Target, an HMA domain-containing protein from Lactobacillaceae: MVKVTMTLGQLSCPSCLTKIQKVIEKQTGVTDVQTLFNAGKLKTVIDQEKIQAKDLAHIIEQLGYTVEKITIKEQ

Starting binder, a nanobody (VHH): EVQLVESGGGLVEAGGSLRLSCVASGLVNSILSMAWFRQVPGQEREFVSHIDSLKDTTYYADSVKGRFTISRDNAKNAMYLQMNELKPDDTAVYYCAASTTYEPLMISVSDYDFWGQGTQVTVSS

The site spanned a strand of the target (K69 to I72), nearby E74, a helix carrying K54 and E61, and loop residues Q48 and Q52. The binder's CDR3 paired with the strand through backbone hydrogen bonds, CDR2 met the helix, and CDR1 reached from the strand to the loop. Numbering runs sequentially along each chain, not by an antibody scheme. All structures and changes in binding were computed, not measured.

## Step 1: L32V/L54Y

Adding L32V/L54Y to the starting binder was predicted to make binding much weaker. L32 in CDR1 had rested against target I70 and I72, and L54 in CDR2 against target K54 and I70. The variant could not be placed reliably on the target. A shorter side chain at 32 and a bulkier one at 54 may have spoiled the fit around target I70.

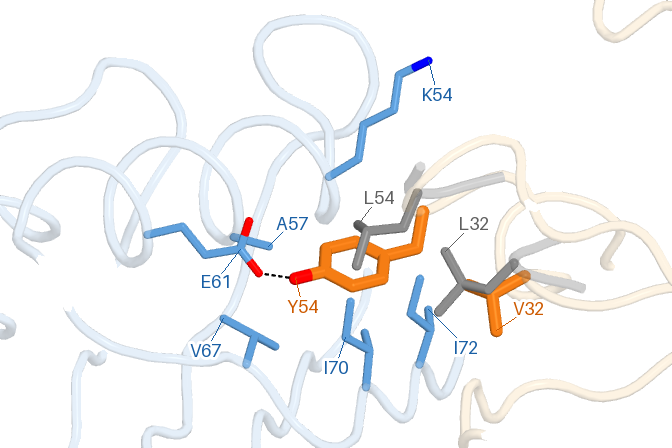
L32V/L54Y near target K54, I70 and I72, with old side chains gray, new ones orange and target residues blue. Only one of the repeated predictions is pictured each time, with dashes for its possible hydrogen bonds; the text follows the consensus of the predictions, so the two can differ.

## Step 2: K55H/I107V

The predicted effect of K55H/I107V on binding was an improvement. In CDR2, a salt bridge from K55 to target E61 gave way to a hydrogen bond from histidine. Position 107 in CDR3 made no lasting contact in either form. Binder L54 also gained packing with target H58, and Y102 with target K69. The more compact histidine may have seated CDR2 better, although the changes were not tested separately. Both were carried forward.

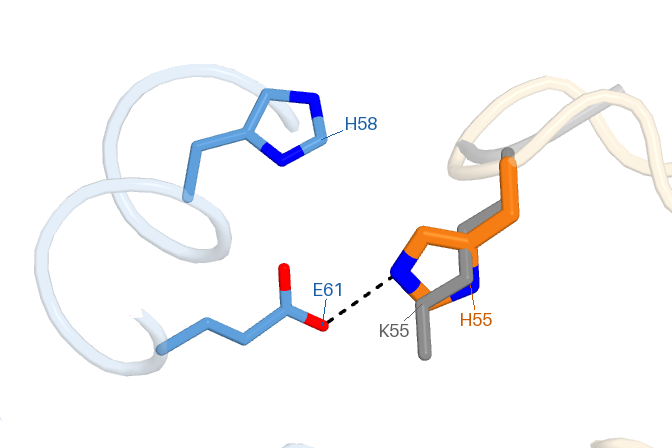
K55H beside target H58 and E61.

## Step 3: H55N/Y102W

With H55N/Y102W, the binder's affinity was expected to stay near that of the best design so far. N55 hydrogen-bonded to target H58 instead of E61. In CDR3, W102 kept the backbone bond to target I70 and spread onto V67 and E68, but binder E103 lost its salt bridge with target K69. Gains and losses may have cancelled, and the pair was not kept.

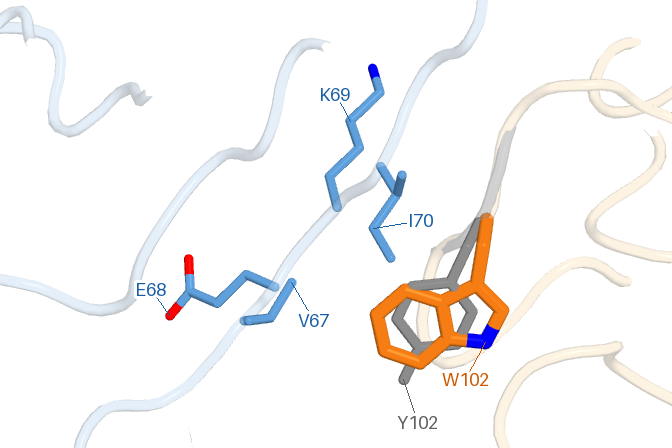
Y102W with target V67, E68, K69 and I70.

## Step 4: Y102M/E103W

Incorporating Y102M/E103W reduced predicted affinity. M102 held on to target I70 but not K69. W103 still lay against that lysine, yet could not form glutamate's salt bridge. Losing the ring at 102, the charge at 103, or both plausibly loosened CDR3.

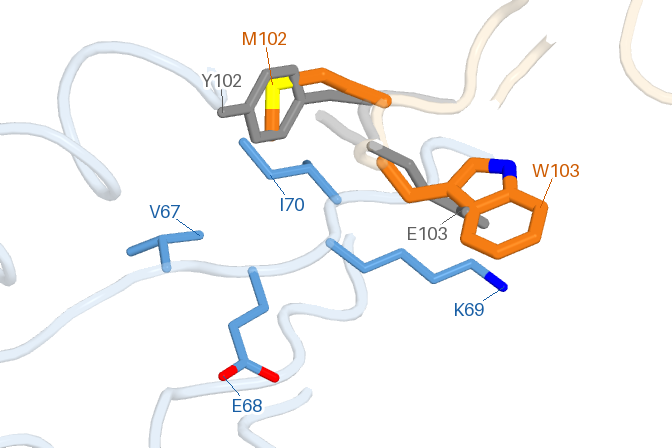
Y102M/E103W along target V67 to I70.

## Step 5: S30L/E103K

When S30L/E103K was made, the binder was predicted to bind far worse. S30 in CDR1 had hydrogen-bonded to target Q48 and touched I72, whereas leucine lay against target E74. K103 only grazed target E68 and K69, putting a positive charge where a salt bridge to lysine had been. Either change could have been costly.

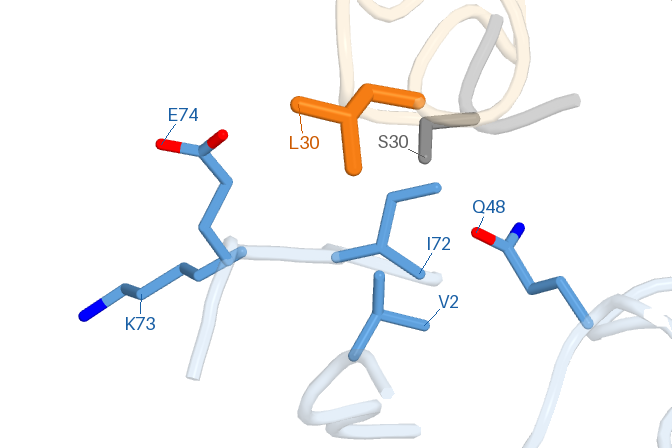
S30L among target Q48, I72 and E74.

## Step 6: Y102W/S108A

The binder was modified by Y102W/S108A, and its computed affinity held steady. W102 again extended onto target V67 and E68, while CDR3 position 108 had no persistent contact before or after. Binder L54 traded target A57 and H58 for I70. The larger ring seemed tolerated without adding anything, and the pair was not kept.

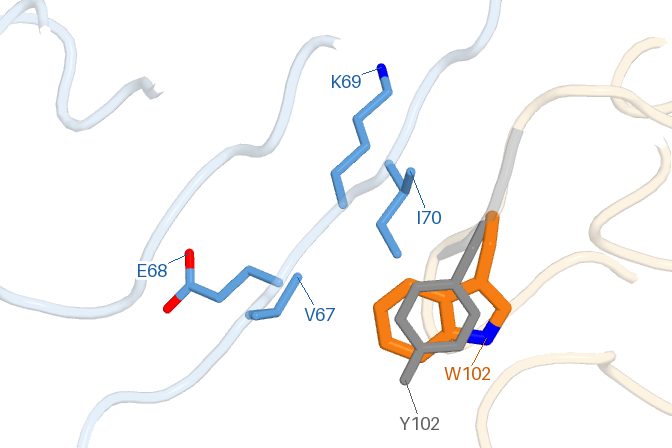
Y102W against target V67, E68, K69 and I70.

## Step 7: S33V/S53D

Adding S33V/S53D was predicted to make binding tighter. S53 in CDR2 had only brushed target K54, whereas aspartate packed against it and formed a salt bridge. Position 33 in CDR1 had no stable contact as serine or valine, and binder L54 shifted its packing from target H58 to I70. The charge pair was the most visible gain, but valine could have helped indirectly by shaping its loop. Both changes joined the best design so far.

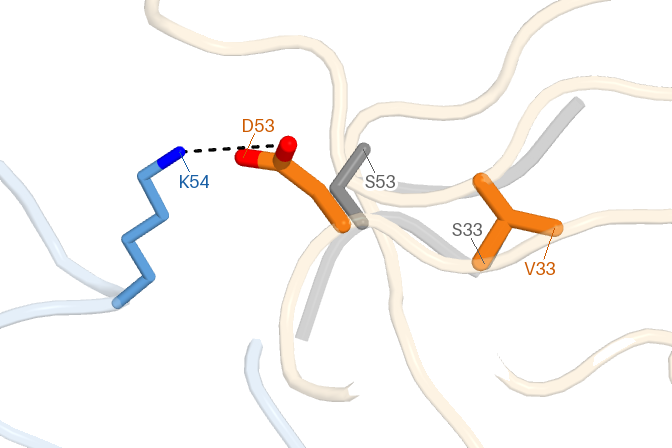
S33V/S53D with target K54.

## Step 8: D53N/Y102N

Judged against that new best design, the predicted effect of D53N/Y102N was a large reduction in binding. Uncharged N53 lost the salt bridge and hardly met target K54. N102 retained the backbone bond to target I70 but no longer packed against it, suggesting that a small polar side chain could not replace the ring on this hydrophobic surface.

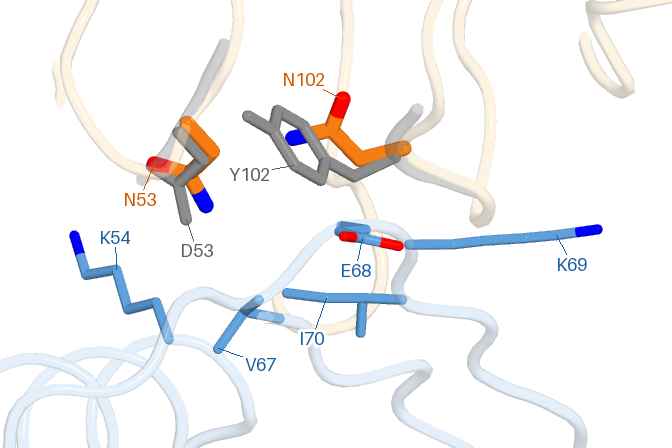
D53N/Y102N near target K54, K69 and I70.

## Step 9: L54Q/T101V

With L54Q/T101V, the binder's affinity was expected to fall. Q54 preserved leucine's contacts with target K54, H58 and I70 but lost A57. In CDR3, V101 packed on target T71, where threonine had packed on K69. A polar amide probably suited the surface around A57 and I70 less well, though the shift at 101 may have contributed.

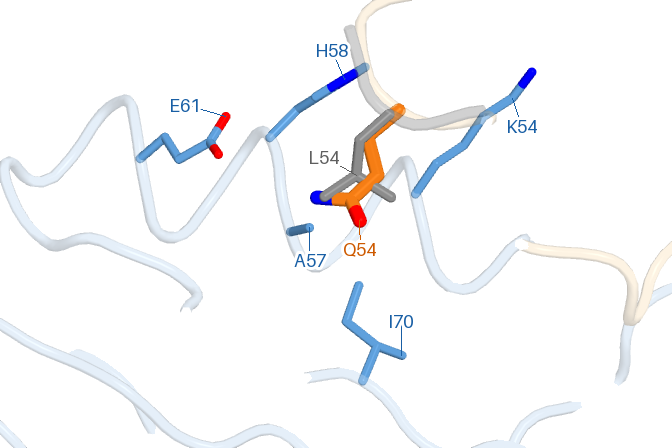
L54Q among target K54, A57, H58 and I70.

## Step 10: L32E/L54T

Incorporating L32E/L54T sharply reduced predicted affinity. Both leucines had packed against target I70, and without them no trustworthy pose emerged. A charge beside the target's isoleucines and a shorter, polar residue against its helix would be expected to fit poorly, but there were no contacts to confirm this.

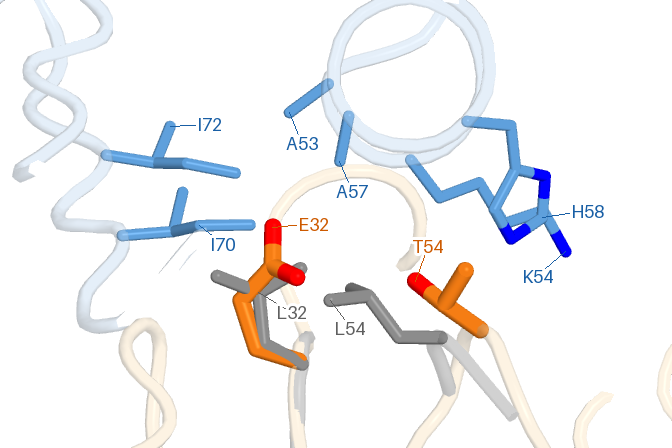
L32E/L54T laid onto the earlier design's pose, near target K54, A57, I70 and I72.

## Step 11: N29S/L32I

When N29S/L32I was made, the binder was predicted to bind much worse. In CDR1, S29 hydrogen-bonded to target Q48, which asparagine had packed against. I32 still touched target I70 and I72, although binder L54 lost target A57. These contacts did not explain so large a drop; isoleucine's branching close to the backbone may have altered the fit.

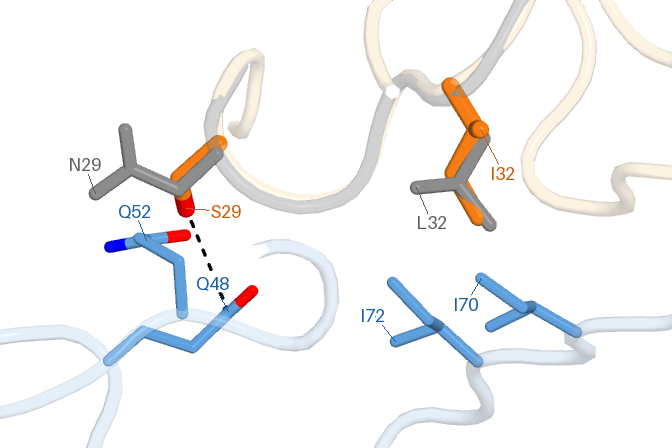
N29S/L32I with target Q48, Q52, I70 and I72.

## Step 12: S30L/T101S

The binder was modified by S30L/T101S, and its computed affinity fell steeply. L30 again gave up target Q48 and I72, this time for V2 and E74. S101 lost the packing on target K69 and only skimmed I70 and T71. A second large loss with S30L suggested that this position needed a small polar residue, though neither step isolated it.

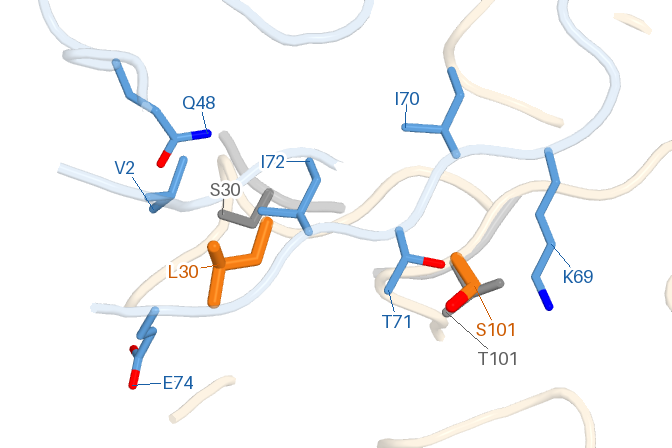
S30L/T101S near target V2, Q48, K69, I72 and E74.

## Step 13: N29D/Y102F

Adding N29D/Y102F was predicted to leave binding about the same, and it was not kept. D29 packed on target Q48 as asparagine had, and F102 preserved both the packing and the backbone bond with target I70. The tyrosine hydroxyl therefore appeared dispensable.

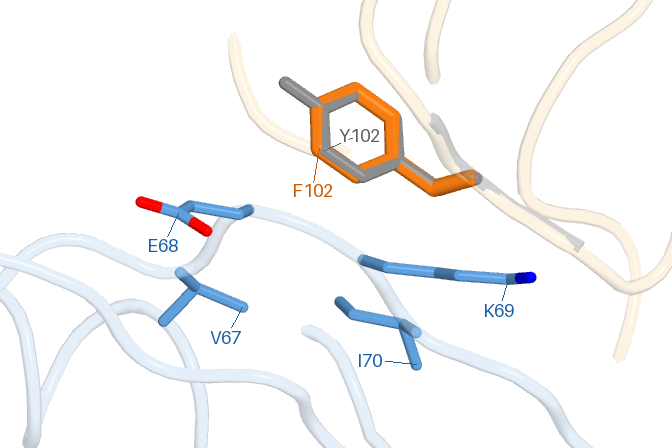
Y102F beside target K69 and I70.

## Step 14: D53S/L105G

The predicted effect of D53S/L105G, against the best design so far, was neutral. Returning to serine removed the salt bridge with target K54, while CDR3 position 105 had no steady contact either way. Unless glycine compensated, the bridge mattered little, which pointed to S33V as a contributor in step 7 and to Y102N as the main liability in step 8. The design kept D53 and L105.

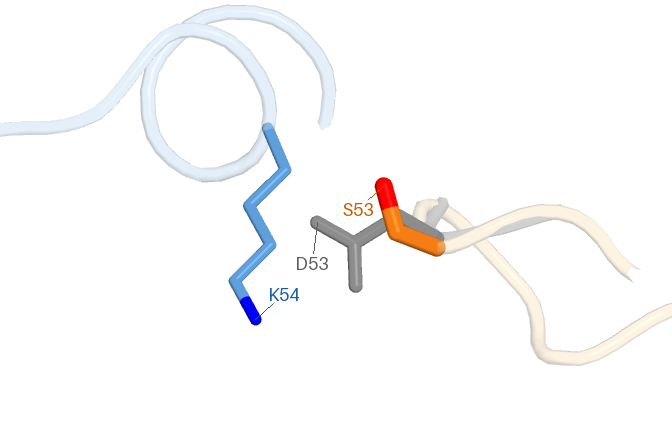
D53S next to target K54.

## Step 15: N29L/D53E

With N29L/D53E, the binder's affinity was expected to hold steady. L29 still packed on target Q48, and the longer E53 maintained the packing and salt bridge with target K54. Both positions seemed accommodating, and neither change was kept.

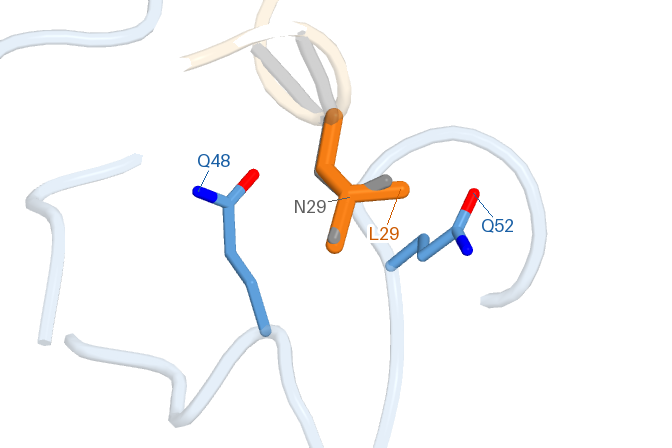
N29L near target Q48 and Q52.

## Step 16: L32A/H55R

Incorporating L32A/H55R greatly reduced predicted affinity. A32 lost target I70 and scarcely reached I72. R55 formed a salt bridge with target E61, but binder S30 lost its hydrogen bond to target Q48, and D53 its contacts with target K54. Alanine probably left the hydrophobic patch underfilled, and arginine may also have displaced CDR2.

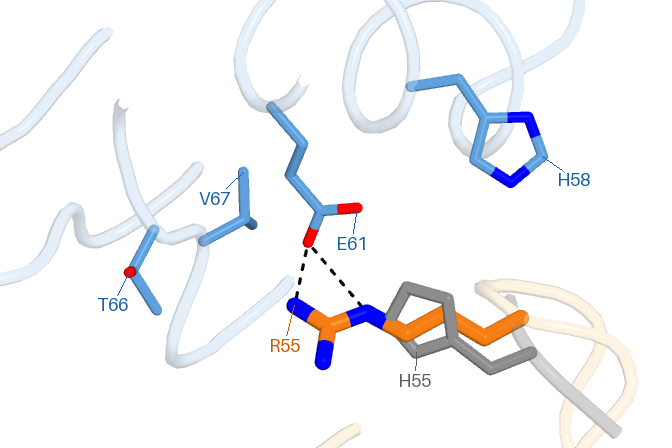
H55R beside target H58 and E61.

## The best design

The best design came from step 7 and carried S33V/S53D/K55H/I107V. It was predicted to bind far better than the starting nanobody, with a confidently modelled interface.

Final sequence: EVQLVESGGGLVEAGGSLRLSCVASGLVNSILVMAWFRQVPGQEREFVSHIDDLHDTTYYADSVKGRFTISRDNAKNAMYLQMNELKPDDTAVYYCAASTTYEPLMVSVSDYDFWGQGTQVTVSS

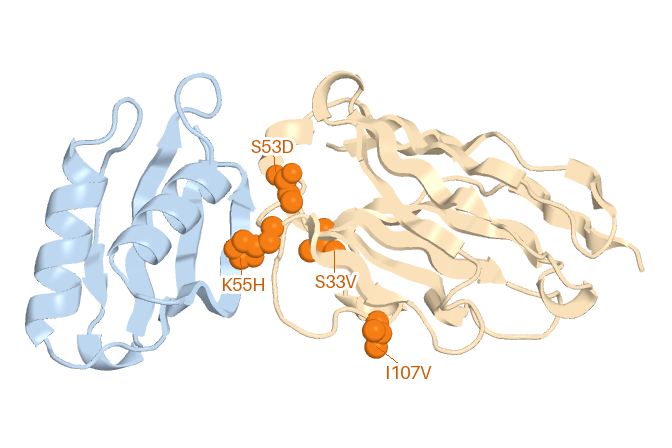
The final complex, with the target pale blue, the binder pale orange and side chains that differ from the start as orange spheres.

## What the target wants

The predictions favored hydrophobic cover for target I70 and I72, together with backbone pairing to that strand from binder T100 and Y102. Leucine was preferred at binder positions 32 and 54: every variant replacing either did worse, even with isoleucine at 32. Position 102 suited an aromatic ring, whether tyrosine, phenylalanine or tryptophan, while variants with methionine or asparagine lost ground.

Around this core, the predictions favored serine at binder position 30 for target Q48, threonine at 101 and glutamate at 103 for target K69, and histidine at 55 for target E61. An acid at 53 paired with target K54 but appeared optional, position 29 accepted aspartate or leucine, and V33 and V107 accompanied gains without lasting target contacts. Because changes came in pairs, these preferences remain inferences. The features to avoid were smaller or polar replacements for the two core leucines, bulk at 30, loss of the ring at 102 and a positive charge facing target K69.